# Fitting a minibinder to a YhcH/YjgK/YiaL family protein

An arginine on a short helix of the target meets the starting binder in a distinctive way: it pairs with aspartates from separate binder helices while a tyrosine rests against it. The target is a YhcH/YjgK/YiaL family protein from Gammaproteobacteria, and the rest of its site combines hydrophobic strand residues with loops rich in glutamate. The binder has 83 residues and engages mainly through helices 1 and 3. All structures and outcomes here are computed predictions, not measurements.

Target sequence: MLVGNTQPTLMTKSYPVVVQNVLEYLNSLDTQSLGLGRHELPSFESNRVWFVVLEYEKEPLENFQPEVHKYHSDLQIVLRGSETMAWSFDTGEHIDAEPYLEHRDLQFYKAEGVELNFIKATPNQFYLFTPNIVHVTNIEDGNSEPVRKLVVKIHNDLLEAK

Starting binder: MTEEEKRRRALSLLDVLYFWASKGKRREYVISAKSKFYELIELKKELSDDEEIVEDIEELAEFFLRNKNVPESIKELARKILQ

A model of the two together, with the target as the first chain:
């Protein structure tokens, strides 16, 4: 898991190179005007890096199941509003809530026994959820403003590359 | 639309529908989900030679059918995908 700043003046060369390149591209866009759904990045193969623009009302924690990915990392960036996010370690002892969804690289766990650590997600920050980081997002935070968010999917081969 | 454009559209619909499934029962999400399912039904026919996208679409339909929070009207559309 990595957290950092999306603003160009606060970025660091310590971020993975793929994260730096993605943030540089996103900072060149008017992300507030992008359509909802999937978008591609010109310098990446679309099956290795893509992003999804989402808008939603937040919901109570109990409405969500914890999730994890095997081969991709989520780079999540709130554009408007705020939300609570939560994370935990994947201990290997969590109970599957669904069969693994191969085409989505998505595993849901039953919430029982998942100890959550909470963060407040606000604009100008990113949250990189790598494999083995169980996460829950879109959680209510007492602010009724709808959230606009980018979710960037990055294949882990690119996080391992130099 | 080209075959690649249809594939991109199908992937975008799948992303949004999986996001909706985590949200449950809000009326505006149900209306939007129906429209997207109708579009996926047609895209599956048009992309029938692309085994990978067909399996991706079918995986979504099966996920929706297992989800007890999904309304029956949406489950009917998921069943049409699997026919």
């Amino acid at each position: 898991m990595l957290v950092g700043n999306t603003q160009p003046t606060l970025m660091t060369k310590s971020y993975p190179v793929v994260v730096q390149n993605v943030l540089e591209y996103l900072n060149s866009l008017d992300t507030q005007s992008l359509g909802l759904g999937r978008h591609e990045l010109p310098s990446f193969e679309s099956n290795r890096v893509w992003f999804v623009v989402l808008e939603y009302e937040k919901e109570p924690l109990e409405n969500f199941q914890p999730e994890v990915h095997k081969y991709h990392s989520d780079l999540q960036i709130v554009l408007r509003g705020s939300e609570t996010m939560a994370w935990s370690f994947d201990t290997g002892e969590h109970i599957d809530a669904e069969p693994y969804l191969e085409h989505r690289d998505l595993q849901f766990y039953k919430a029982e026994g998942v100890e959550l650590n909470f963060i407040k997600a606000t604009p100008n920050q990113f949250y990189l959820f790598t494999p083995n980081i169980v996460h829950v997002t879109n959680i209510e935070d007492g602010n009724s403003e709808p959230v606009r968010k980018l979710v960037v999917k990055i294949h882990n081969d690119l996080l391992e590359a130099k | 639309m080209t075959e690649e454009e249809k594939r991109r559209r199908a992937l975008s619909l799948l992303d949004v529908l999986y996001f909706w499934a985590s949200k449950g029962k809000r009326r505006e999400y149900v209306i939007s989900a129906k429209s997207k399912f109708y579009e996926l039904i047609e895209l599956k026919k048009e992309l029938s030679d692309d085994e990978e996208i067909v399996e991706d679409i079918e995986e979504l339909a099966e996920f929706f059918l297992r989800n007890k929070n999904v309304p029956e009207s949406i489950k009917e559309l998921a069943r049409k995908i699997l026919q």

Each trial edits the template, meaning the best design so far.

## Trial 1: Arg8 to Lys, Asp56 to Gln

With Arg8 to Lys and Asp56 to Gln, the binder is predicted to bind more weakly, so the template stays. Lys8, on helix 1, keeps the salt bridge to target Glu40. Gln56, on helix 3, still lies against target His103 but, being neutral, loses the salt bridge to target Arg104, the arginine introduced above. That loss is a plausible cause, although paired edits cannot establish it.

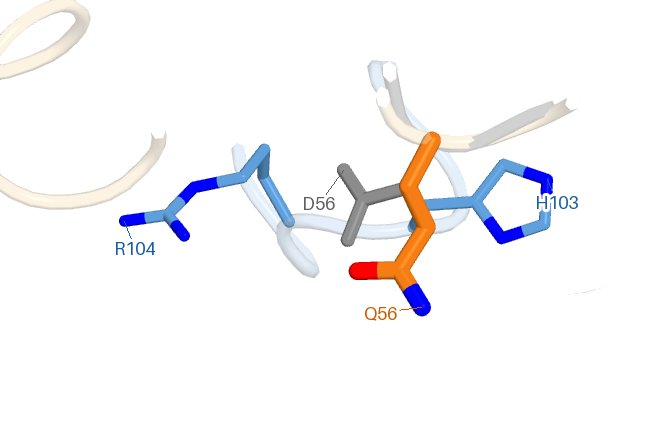
Asp56 to Gln, with the old side chain gray, the new one orange, and target His103 and Arg104 blue. Only one of the repeated predictions is pictured each time, with dashes for its possible hydrogen bonds; only those that persist from model to model count as bonds in the text.

## Trial 2: Ser22 to Met, Asp56 to Ser

Ser22 to Met and Asp56 to Ser leave computed binding about level, and neither is kept. On helix 1, Ser22 only grazes target Asn63 and Phe64, whereas the longer methionine reaches target Phe108. Ser56 retains target His103 but gives up the Arg104 salt bridge. A gain may offset a loss, or both may matter little.

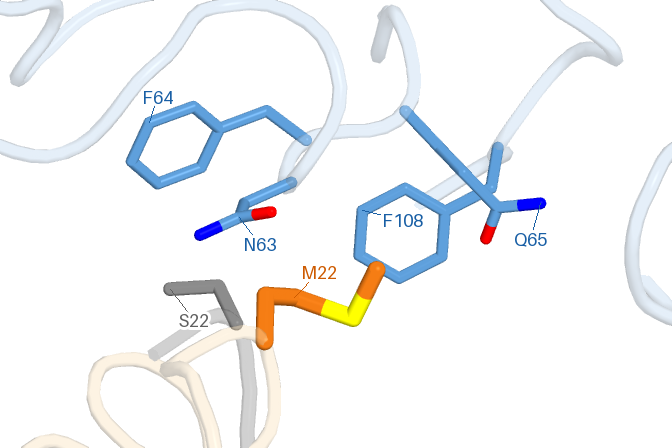
Ser22 to Met beside target Asn63, Phe64 and Phe108.

## Trial 3: Lys23 to Asn, Arg26 to Gln, Arg66 to Tyr

The variant carrying Lys23 to Asn, Arg26 to Gln and Arg66 to Tyr scores far below the template and is dropped. In the template, loop residue Lys23 touches target Asn138, and Arg26 skims target Glu57 and Glu59. Arg66, on helix 3, pairs with target Glu98 and leans on Pro99. The variant cannot be placed reliably, so its contacts are unknown. Each edit removes a positive charge, which may reduce attraction to the target's acidic loops.

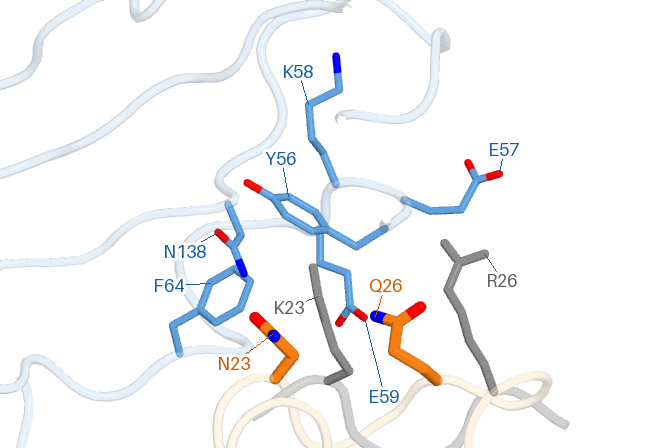
Lys23 to Asn and Arg26 to Gln, laid onto the template's pose, near target Glu57, Glu59 and Asn138.

## Trial 4: Leu11 to Gln, Asp15 to Ile

Computed binding goes down sharply with Leu11 to Gln and Asp15 to Ile, and the template stands. On helix 1, Leu11 normally rests on target Arg38, while Asp15 forms salt bridges with target Arg38 and Arg104 and touches Val52. No trustworthy arrangement emerges for the variant. Isoleucine cannot balance those arginines, which suggests an explanation, but losing leucine's hydrophobic surface may contribute.

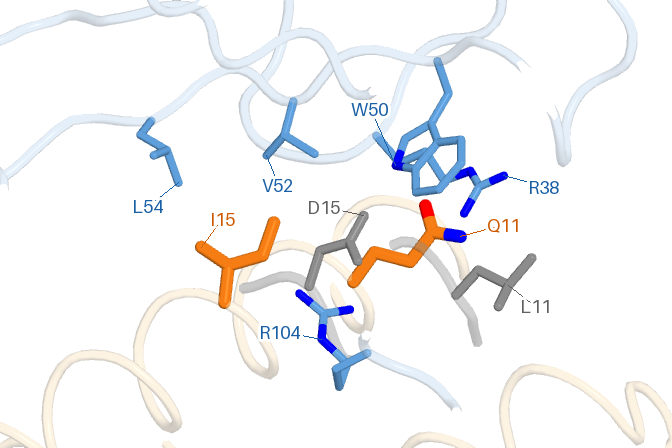
Asp15 to Ile and Leu11 to Gln with target Arg38, Val52 and Arg104.

## Trial 5: Ser22 to Arg, Asn67 to Gln

Together, Ser22 to Arg and Asn67 to Gln are predicted to stabilize the complex, and both enter the template. Where serine hardly reached the target, Arg22 lies against target Phe108 and forms a salt bridge with Glu67. Methionine reached the same ring but offered no charge. In the loop after helix 3, Asn67 had no lasting contact, while the longer Gln67 hydrogen-bonds to target Glu98. Extra reach seems useful, though the credit cannot be divided.

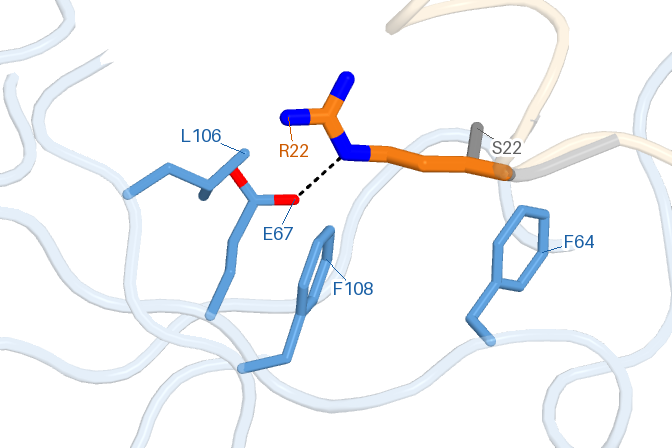
Ser22 to Arg among target Phe64, Glu67, Leu106 and Phe108.

## Trial 6: Phe19 to Leu, Lys23 to Gln, Asp56 to Tyr

Phe19 to Leu, Lys23 to Gln and Asp56 to Tyr give a design predicted to bind much more weakly, which is set aside. Leu19, on helix 1, keeps target Leu54 and Tyr56 but loses Asn138. In the current template, Lys23 lies along target Tyr56, Glu59 and Phe64; glutamine trades Tyr56 for Asn138. The binder's new Tyr56 touches target His103 without the Arg104 salt bridge.

Elsewhere, binder Ser12 stops packing against target Arg38, and binder Glu59 gains a hydrogen bond to the target's Arg104 backbone. Several small disruptions may be adding up.

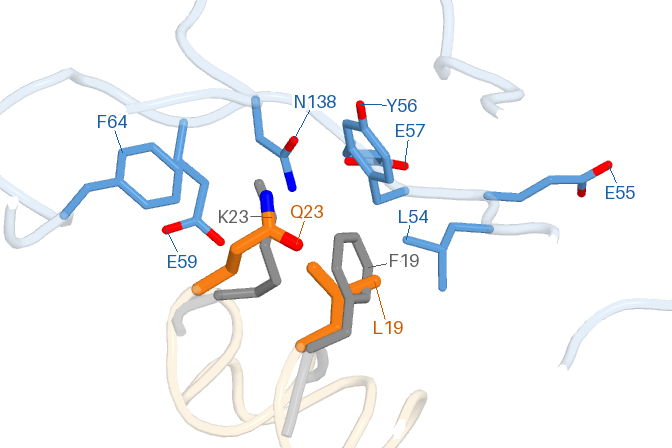
Lys23 to Gln and Phe19 to Leu near target Leu54, Tyr56, Phe64 and Asn138.

## Trial 7: Phe19 to Val, Asp56 to Ala

After Phe19 to Val and Asp56 to Ala, the design scores about the same as the template, which is retained. Val19 holds target Leu54 but loses Tyr56 and Asn138, and Ala56 keeps target His103 without pairing with Arg104. Binder Glu55 gains a hydrogen bond to that histidine, while binder Ser12 loses its packing against target Arg38. Neither the ring nor the Asp56 salt bridge appears essential, so that bridge alone is a doubtful explanation for trials 1 and 6.

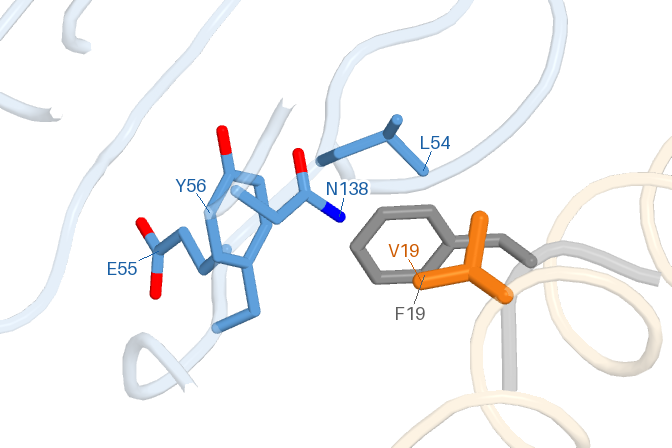
Phe19 to Val facing target Leu54, Tyr56 and Asn138.

## Trial 8: Leu11 to Lys, Tyr29 to Ser, Arg66 to Ala

Leu11 to Lys, Tyr29 to Ser and Arg66 to Ala are predicted to destabilize the complex greatly and are discarded. Lys11 still touches target Arg38 but brings a like charge. Ser29, on helix 2, loses tyrosine's hydrogen bond to the backbone of target Glu57, and Ala66 no longer reaches target Glu98 or Pro99.

Binder Asp56 also leaves target His103 and Arg104, and binder Glu59 leaves target Leu101, suggesting that helix 3 loosens. New contacts from Asp15 to target Trp50 and from Arg22 to target Glu67 do not compensate.

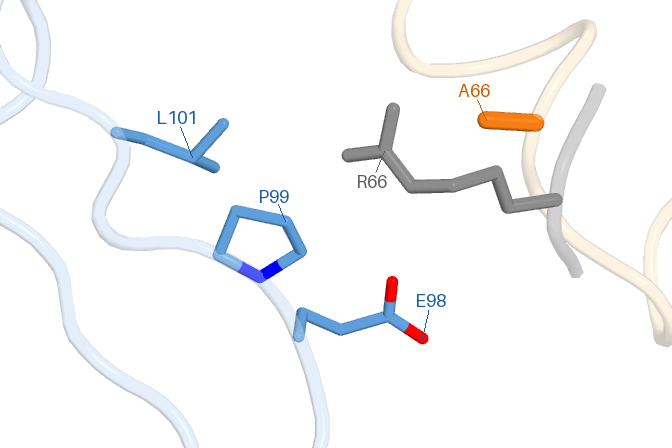
Arg66 to Ala beside target Glu98, Pro99 and Leu101.

## Trial 9: Leu11 to Glu, Phe63 to Lys

With Leu11 to Glu and Phe63 to Lys, computed binding goes down steeply, leaving the template in place. Glu11 stays against target Arg38. Lys63, on helix 3, keeps phenylalanine's target neighbors, Glu98, Leu101 and Phe108, and adds a salt bridge to Glu98, which loses its hydrogen bond from binder Gln67. These contacts hardly explain so large a drop. One possibility is the cost of burying charge where hydrophobic side chains sat.

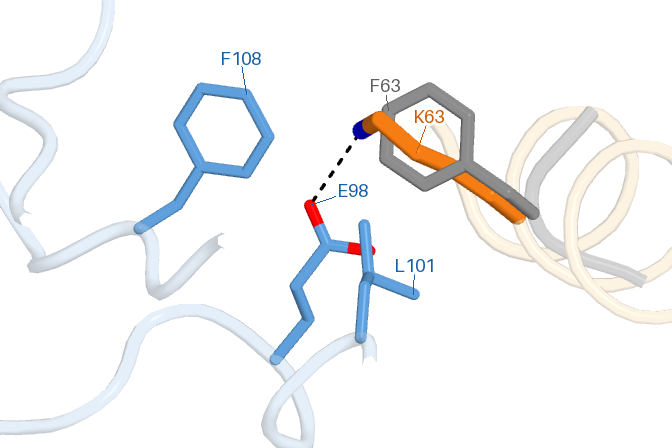
Phe63 to Lys with target Glu98, Leu101 and Phe108.

## Trial 10: Arg8 to Leu, Val16 to Ile, Lys23 to Met

A binder with Arg8 to Leu, Val16 to Ile and Lys23 to Met is predicted to bind more tightly and becomes the template. Leu8 gives up the salt bridge to target Glu40 but lies against both that residue and Arg38. Ile16, on helix 1, settles onto target Gly37, which valine only brushed. Met23 keeps target Tyr56, Glu59 and Phe64 and adds Asn138, offering a long, flexible chain with no charge to bury. Better packing is a reasonable inference, though no edit is isolated.

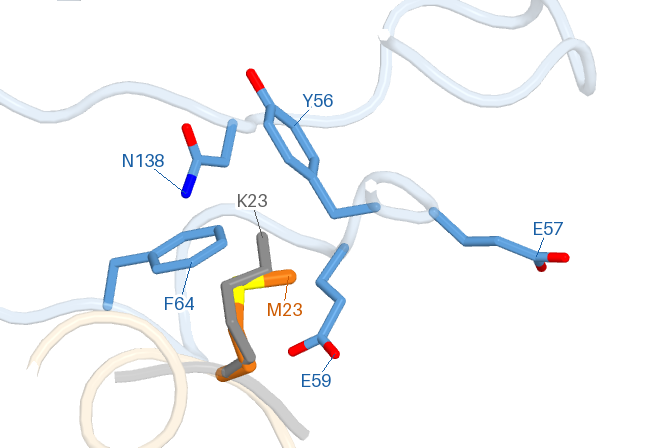
Lys23 to Met among target Tyr56, Glu59, Phe64 and Asn138.

## Trial 11: Lys25 to Arg, Glu42 to Gln

Lys25 to Arg and Glu42 to Gln make no appreciable difference to predicted binding and are not adopted. Neither loop position 25 nor position 42 on helix 2 touches the target consistently, before or after, which fits the outcome.

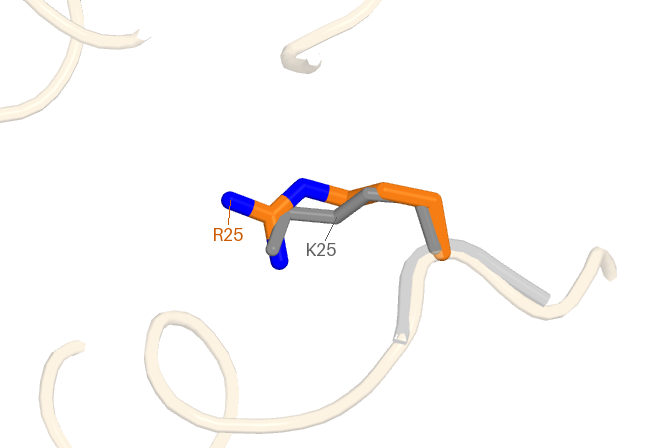
Lys25 to Arg, with no target residue close enough to draw.

## Trial 12: Phe19 to Val, Trp20 to Tyr, Glu28 to Lys

Combining Phe19 to Val, Trp20 to Tyr and Glu28 to Lys scores about level with the template, which stays. Val19 again keeps only target Leu54, and its neighbor at position 20 makes no lasting contact either way. Lys28, on helix 2, forms a salt bridge with target Glu57, where glutamate had no partner.

Binder Ile16 gains target Leu36 and binder Tyr29 hydrogen-bonds to the Glu57 backbone, but binder Gly24 loses its backbone hydrogen bond to target Glu59. Gains and losses may cancel.

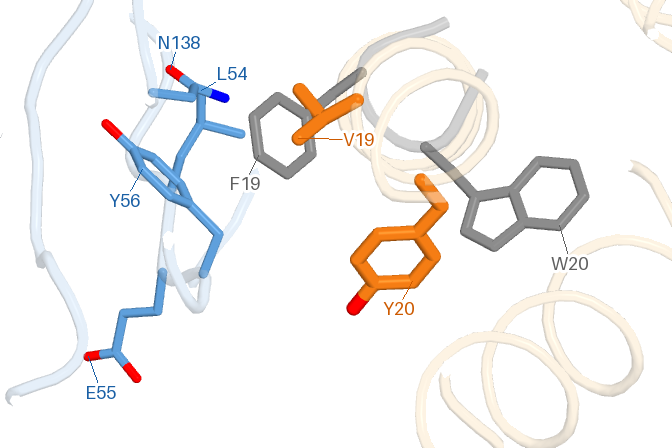
Phe19 to Val and Trp20 to Tyr near target Leu54, Tyr56 and Asn138.

## Trial 13: Glu59 to Val, Phe63 to Tyr

The binder edits Glu59 to Val and Phe63 to Tyr are predicted to destabilize the complex and are not kept. On helix 3, Glu59 lies against target Leu101 and His103 and hydrogen-bonds to the backbone of Glu102 and His103. Valine's side chain cannot make such bonds and scarcely reaches the target. Tyr63 preserves phenylalanine's contacts, while binder Arg66 slips off target Pro99. The lost hydrogen bonds seem the likeliest cause, though tyrosine's hydroxyl could also carry a cost.

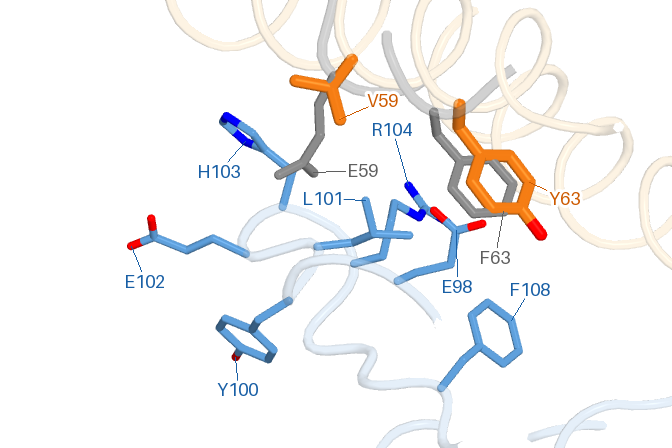
Phe63 to Tyr and Glu59 to Val beside target Leu101, Glu102, His103 and Phe108.

## Trial 14: Phe19 to Val, Trp20 to Tyr

Computed binding holds roughly steady with Phe19 to Val and Trp20 to Tyr, so the template is unchanged. Val19 keeps target Leu54 and Tyr56 but loses Asn138, and position 20 remains unengaged. Binder Ile16, Arg22 and Tyr29 gain contacts as Ser12, Met23 and Gly24 shed some. Comparison with trial 12 isolates Glu28 to Lys, whose salt bridge apparently adds little.

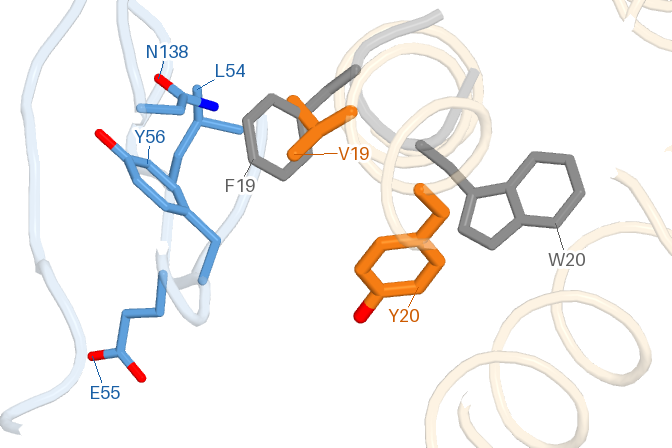
Phe19 to Val and Trp20 to Tyr with target Leu54, Glu55, Tyr56 and Asn138.

## Trial 15: Asp15 to Glu, Glu59 to Arg

With Asp15 to Glu and Glu59 to Arg, the binder scores far below the template and is rejected. Glu15 retains target Arg38, Arg104 and Val52 and adds a hydrogen bond to Trp50. Arg59 still touches target His103 but loses Leu101 and the backbone hydrogen bonds.

Binder Asp56 leaves target His103 and Arg104, and binder Ser12 loses packing against Arg38, although binder Tyr18 gains His103. The charge reversal near target Arg104 plausibly unsettles helix 3, but the longer Glu15 may share the blame.

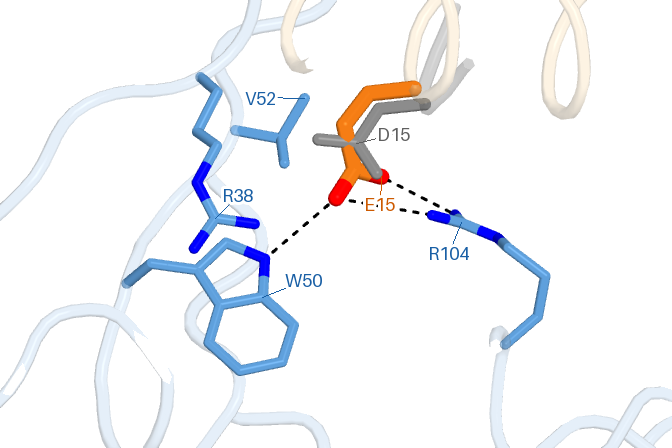
Asp15 to Glu among target Arg38, Trp50, Val52 and Arg104.

## What this target wants

The best design is the template from trial 10, predicted to bind more tightly than the start and modelled with a confident interface. It carries Arg8 to Leu, Val16 to Ile, Ser22 to Arg, Lys23 to Met and Asn67 to Gln.

Final binder: MTEEEKRLRALSLLDILYFWARMGKRREYVISAKSKFYELIELKKELSDDEEIVEDIEELAEFFLRQKNVPESIKELARKILQ

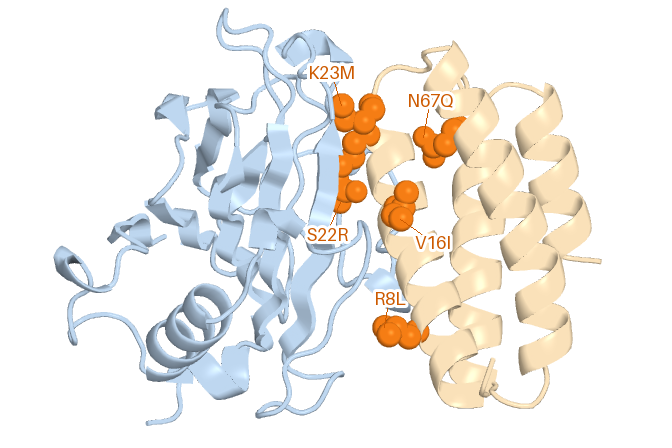
The final complex, with the target pale blue, the binder pale orange, and side chains that differ from the start as orange spheres.

Because edits come in groups, preferences at single positions are inferences. Along helix 1 and the following loop, the predictions favor Asp15 between target Arg38 and Arg104, with hydrophobic residues at 8, 11 and 16 against the target's Gly37 to Glu40 stretch. They also favor a long cation at 22 for target Glu67 and Phe108, and methionine at 23 beside target Tyr56 and Phe64.

Along helix 3 and just beyond, they favor glutamate at 59 for the target's Glu102 and His103 backbone, phenylalanine at 63 against target Leu101 and Phe108, and Arg66 and Gln67 around target Glu98.

Binder position 19 tolerates valine, and 56 tolerates small neutral residues, whereas variants with glutamine or tyrosine at 56 score lower. The predictions disfavor designs that put polar or charged residues at 11 or 63, replace Asp15 or binder Glu59, or remove Arg66.